# A nanobody against an EthD domain-containing protein

The target was an EthD domain-containing protein from Actinomycetes.

Target sequence: MTNAIMVVKTNPVGGREDEFNAWYSGQHVPEILRVPGFVGARRYVALDQPVDDGGDAGFRYVAIYEIEGPVPDALAALGAAGIEPSPAMDERTSVAVYTTFPPKP

Starting nanobody, numbered sequentially along the chain: QVQLVESGGGLVRPGGSLRLSCAASGSSRPIFIMGWYRQAPGKQRELVARIILDIATDYADSVKGRFTISRDNAKNAVYLQMNSLKPEDTAVYYCNAQLFFDLKTEYWGQGTQVTVSS

All structures and binding effects here were computed rather than measured, so experiments might tell a different story.

## CDR3 and the target's loop around P85

We began with F101P in the nanobody's CDR3, where phenylalanine had touched the target's V8, H28 and M89. Predicted affinity increased, and this variant became the incumbent. Proline kept M89 and picked up P85. Its ring restricts the backbone, which may have held CDR3 in a shape suited to this target loop.

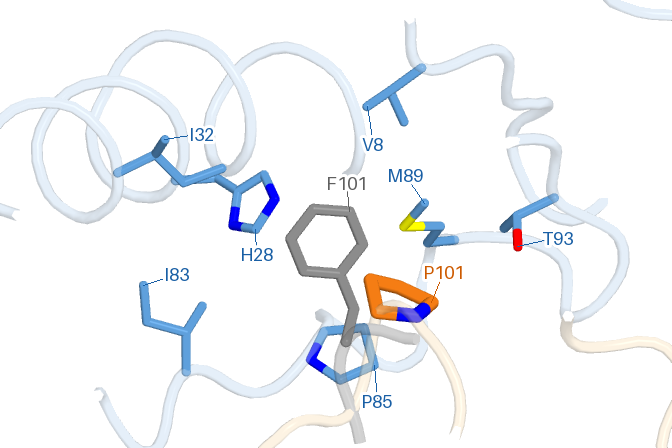
F101P near the target's V8, H28, P85 and M89, with the old side chain gray, the new one orange and target residues blue. Throughout, dashed lines are the polar contacts of just the one model drawn; some don't hold up in repeat predictions, and the text doesn't count them.

Next came D102N+L103K. Aspartate had rested against the target's P85, while leucine had touched L78 and shared a backbone hydrogen bond with I83. The modelled interface deteriorated sharply. Asparagine bonded to the target's I83 backbone, but lysine found no lasting partner and the nanobody sat differently. Losing the leucine's hold may have contributed, though the changes were not separated.

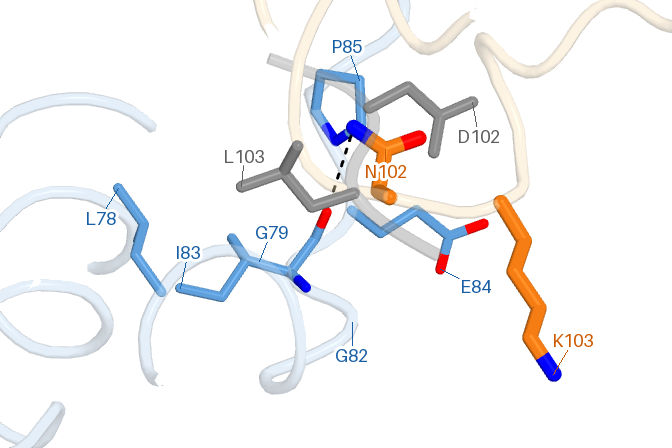
D102N+L103K beside the target's L78, I83, E84 and P85.

P30T+F32L+I33Q+L103N combined that leucine's position with CDR1. Proline had lain against the target's T93 and V95, phenylalanine against L75, L78 and G79, and isoleucine had grazed G79. This was predicted to impair binding severely. Threonine hydrogen-bonded to the target's T93, but the new L32 kept only L78, which N103 no longer touched. The polar gains perhaps could not repay the lost hydrophobic cover.

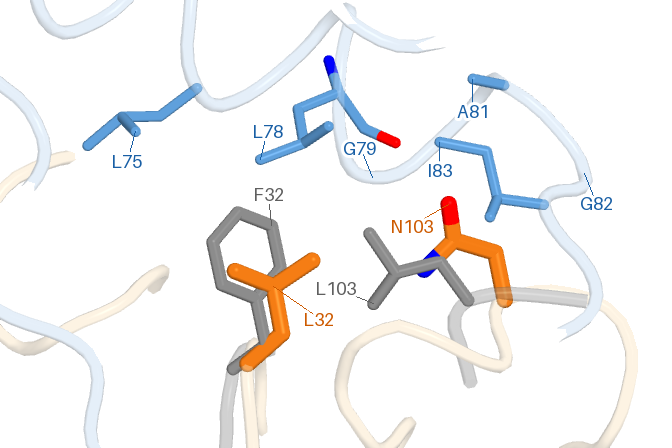
L103N and F32L near the target's L75, L78, G79 and I83.

P101Y+D102N replaced the proline touching the target's P85 and M89 and the aspartate touching P85. Predicted affinity fell steeply. Tyrosine hydrogen-bonded to the target's H28 and reached I32, L78 and I83, while asparagine stayed on P85. Giving up proline's rigidity was a plausible cause, but D102N had now appeared in two damaging variants and could not be excluded.

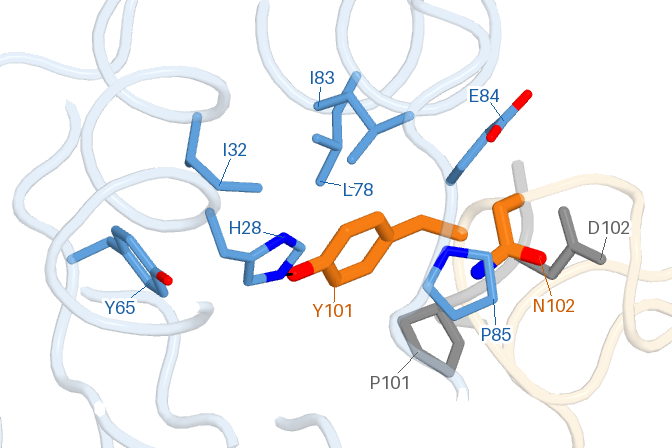
P101Y+D102N with the target's H28, I32, I83 and P85.

## The target's hydrophobic strand and helix surfaces

In CDR2, I55K replaced an isoleucine bridging the target's L75 and V97. The change was predicted to be damaging. Lysine held neither contact, probably because a charged, flexible side chain suited this nonpolar patch poorly.

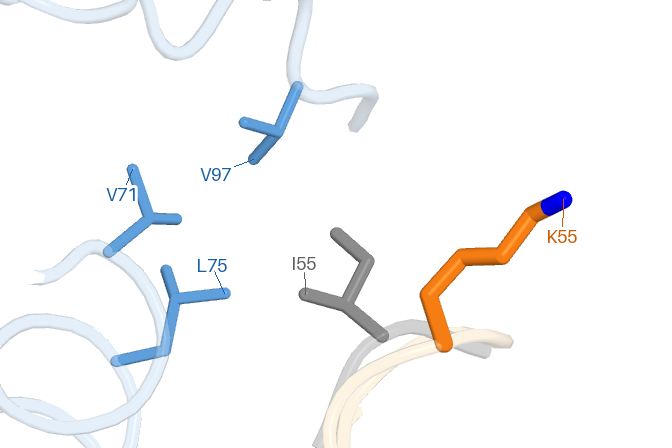
I55K near the target's V71, L75 and V97.

F100L altered a CDR3 residue that touched the target's V8 and V95 and made a backbone hydrogen bond to T93. It was predicted to be tolerated, without displacing the incumbent. Leucine retained only V95, so an aromatic ring seemed dispensable for holding this level of predicted affinity.

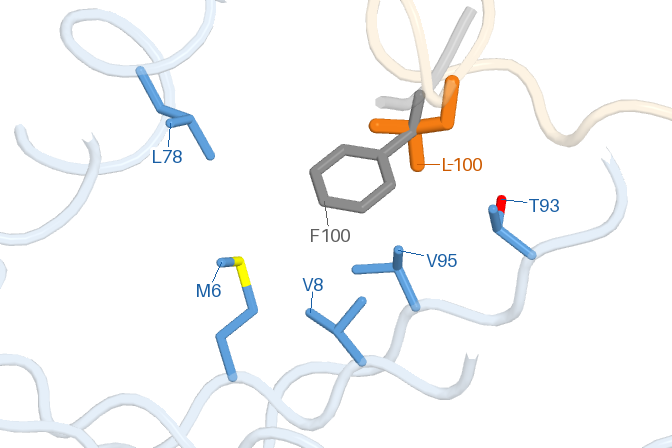
F100L with the target's V8, T93 and V95.

S28D+F100L paired the same change with one at a CDR1 serine lying against the target's R92. Predicted affinity again stayed about level, and the incumbent remained. Leucine behaved as before, and aspartate formed no persistent contact, despite the opposite charge nearby.

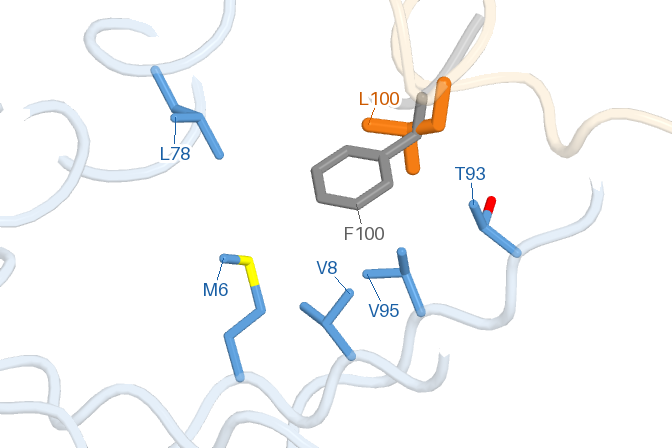
F100L, from S28D+F100L, with the target's M6, V8 and V95.

S28Y+I55V enlarged that serine and shortened the isoleucine spanning the target's L75 and V97. The modelled interface was essentially no better or worse, and neither change was kept. Tyrosine stayed against the target's R92, and valine retained L75. Unlike lysine, valine presumably preserved enough nonpolar contact.

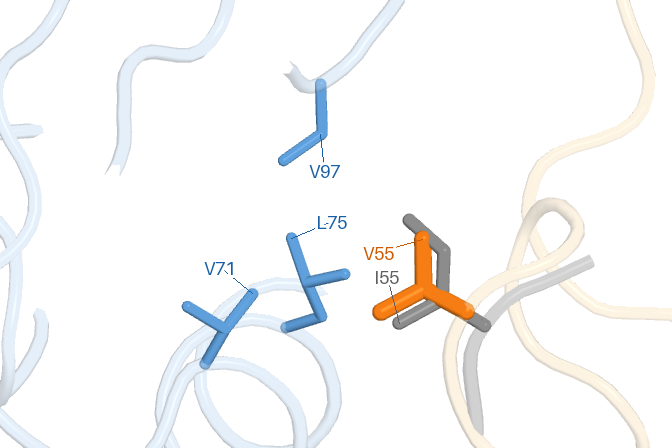
I55V beside the target's V71, L75 and V97.

S28R+F100W revisited the serine by the target's R92 and the phenylalanine on V8 and V95. The pair was predicted to be advantageous and became the incumbent. Arginine formed a salt bridge with the target's E91, while tryptophan extended to M6, I32 and L78 as well as V8 and V95. Either the charge pairing or better filling of the hydrophobic pocket could have explained the gain.

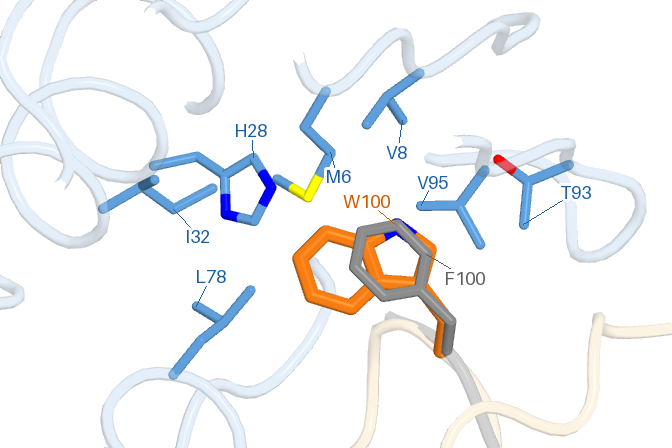
F100W among the target's M6, V8, I32, L78 and V95.

## CDR1 and its neighbouring loops

P30S+I52M+I55V+P101V spanned all the CDRs. On the target, the first proline had touched T93, S94 and V95, the isoleucines L75 with A76 and V97 respectively, and the second proline P85 and M89. Predicted affinity decreased. Serine hydrogen-bonded to the target's T93, methionine added P72, and V55 kept V97, but V101 traded P85 and M89 for E91. Losing the CDR3 proline was a likely, though unisolated, cause.

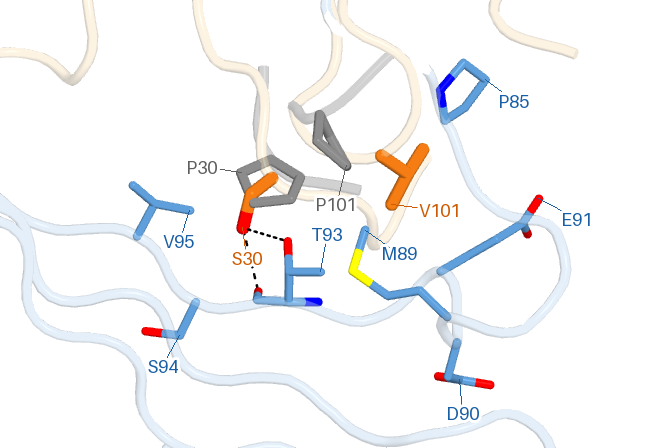
P101V and P30S near the target's P85, M89, E91 and T93.

R28S then restored serine in place of the arginine paired with the target's E91. Predicted binding hardly moved, and the incumbent kept its arginine. Serine hydrogen-bonded to the same glutamate. Since the salt bridge was dispensable, the earlier gain appeared to come mainly from W100.

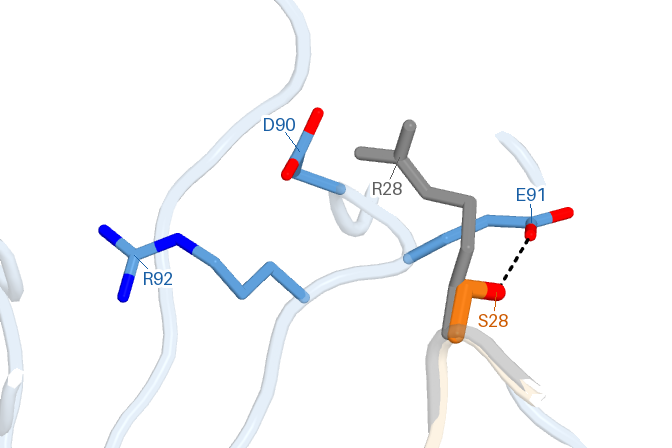
R28S beside the target's D90, E91 and R92.

In P30A+F32Y+D54S+E106Q, proline had lain along the target's T93, S94 and V95, and phenylalanine against L78 and V95. Neither acidic residue had engaged the target consistently. The modelled interface improved, and all four changes entered the incumbent.

Alanine kept the strand contacts and added a backbone hydrogen bond to the target's T93, plausibly because it has the amide hydrogen that proline lacks. Tyrosine covered the target's L75, L78 and G79 and hydrogen-bonded to the L75 backbone. S54 and Q106 stayed clear, though removing negative charge might have helped against this acidic target. The nanobody's R28 now paired with the target's D52 and bonded backbone to backbone with T93. No single change could be credited.

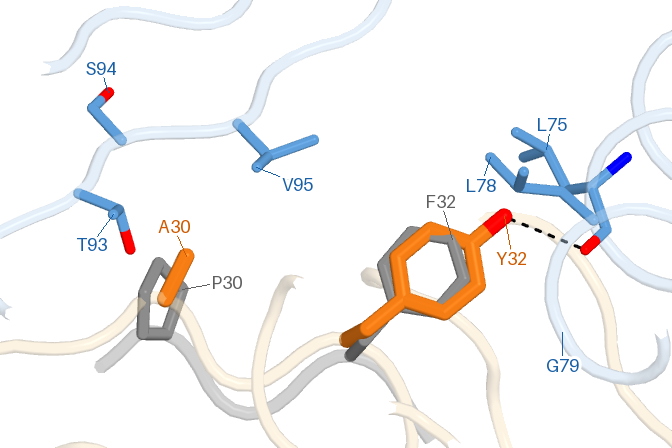
P30A and F32Y with the target's L75, L78, T93 and V95.

R28S+Y32F+W100F+P101H replaced that arginine, the tyrosine bonded to the target's L75, the tryptophan in the pocket around V8, and the proline against P85 and M89. The combination was predicted to be highly damaging. Histidine hydrogen-bonded to the target's H28, but the D52 salt bridge and the bond to L75 disappeared, and the smaller ring at 100 no longer reached I32 or T93. Several useful features had probably gone at once.

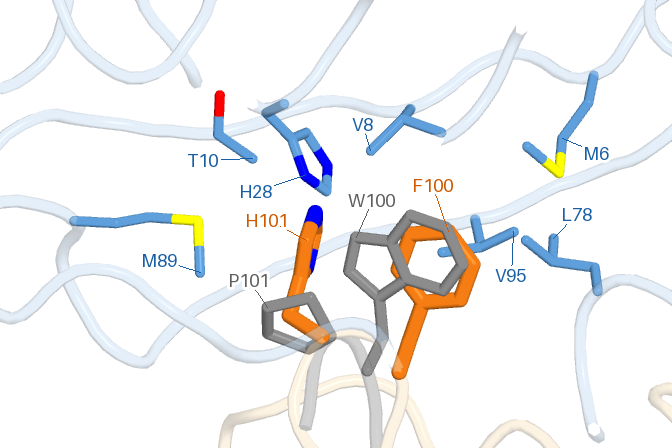
W100F and P101H near the target's V8, H28, M89 and V95.

## Around CDR3 and CDR2

P101N changed only the proline resting on the target's P85 and M89. Predicted affinity dropped markedly. Asparagine touched the same residues, so the local contacts did not explain it, although the nanobody's R28 lost its salt bridge to the target's D52. Together with the other substitutions here, this suggested that proline mattered chiefly by shaping the loop.

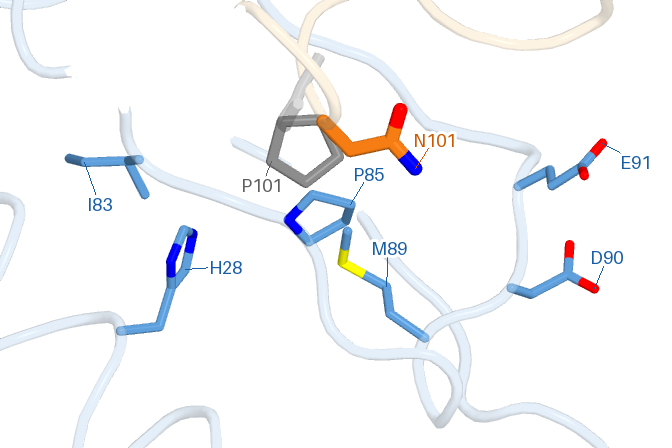
P101N beside the target's H28, P85 and M89.

Q98Y replaced a glutamine that just brushed the target's G79. It was predicted to be neutral and was not adopted. Tyrosine had no regular partner, and the nanobody's L103 regained contact with the target's L78 and I83 to no evident benefit.

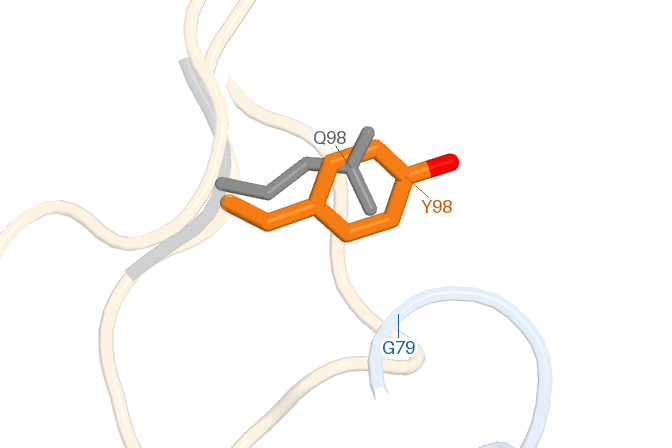
Q98Y near the target's G79.

R29F+L53I changed an arginine that lay against the target's E91, sharing a backbone hydrogen bond with it, and a leucine touching V95. Predicted binding was badly impaired. No reliable binding arrangement emerged, so there were no contacts from which to explain the loss or assign it to either change.

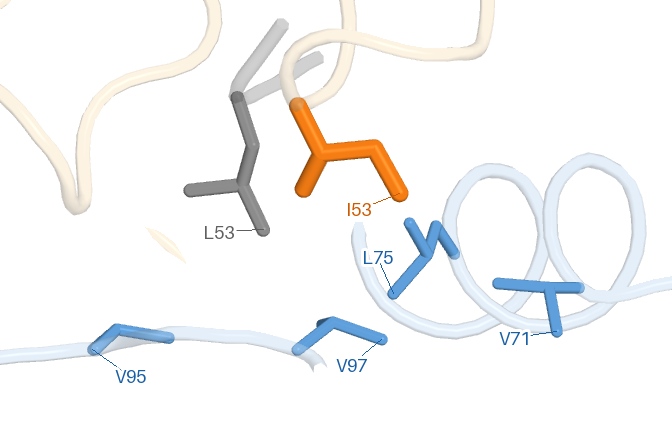
L53I, overlaid on the incumbent's pose, near the target's V71, L75, V95 and V97.

L103Q replaced a leucine now only skimming the target's L78, G79 and I83. The modelled interface deteriorated. Glutamine hydrogen-bonded to the backbone of the target's L78, A81, G82 and I83, yet the nanobody's R28 lost the target's D52 and W100 lost T93. The new bonds may not have repaid the cost of shedding water, or may have pulled other contacts out of place.

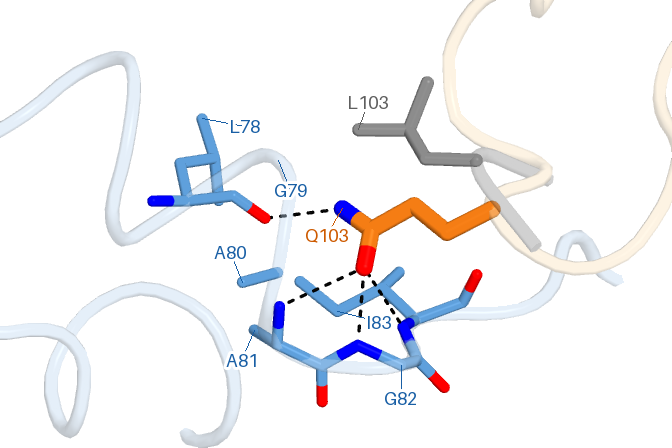
L103Q with the target's L78, A81, G82 and I83.

I52F enlarged a CDR2 residue resting on the target's L75 and A76. Predicted affinity was about unchanged, so the incumbent stood. Phenylalanine kept both contacts and added G79, suggesting that this helix face had room for bulk without rewarding it.

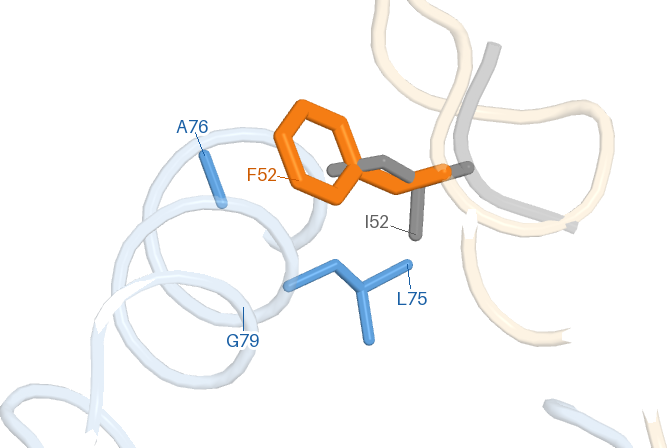
I52F against the target's L75, A76 and G79.

## What this target wanted

The best design carried S28R+P30A+F32Y+D54S+F100W+F101P+E106Q. It was predicted to bind far better than the start, with a confidently modelled interface.

Its sequence: QVQLVESGGGLVRPGGSLRLSCAASGSRRAIYIMGWYRQAPGKQRELVARIILSIATDYADSVKGRFTISRDNAKNAVYLQMNSLKPEDTAVYYCNAQLWPDLKTQYWGQGTQVTVSS

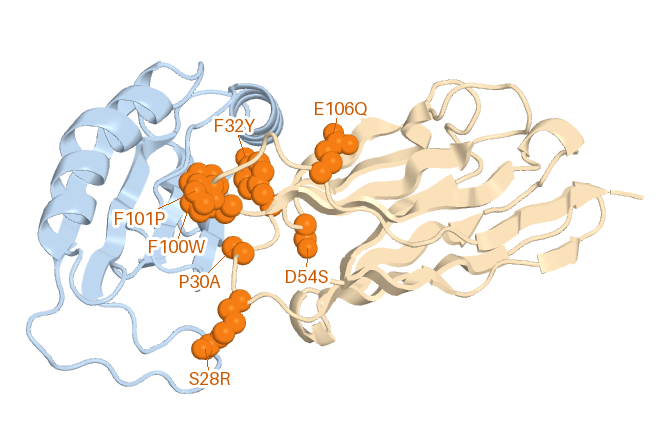
The whole complex, with the target pale blue, the nanobody pale orange and side chains that differ from the start as orange spheres.

The predictions most clearly favored a large aromatic at nanobody position 100, filling the pocket lined by the target's V8, I32, L78 and V95, followed by proline at 101 against P85 and M89. In CDR1 they favored, as part of a joint change, alanine at 30 bonding to the target's T93 and tyrosine at 32 covering the helix from L75 to G79.

Hydrophobic residues at nanobody positions 52 and 55 suited the target's surface around L75, with some freedom of size. Positions 28 and 98 were permissive in the variants tried. The nanobody's R29, L53 and D102 seemed safest left alone, although each had been changed only in combination.

The predictions argued against lysine at 55, polar replacements for the nanobody's L103, and giving up its P101. Extra hydrogen bonds often failed to improve predicted binding, and the favored design kept its hydrophobic contacts and its CDR3 proline.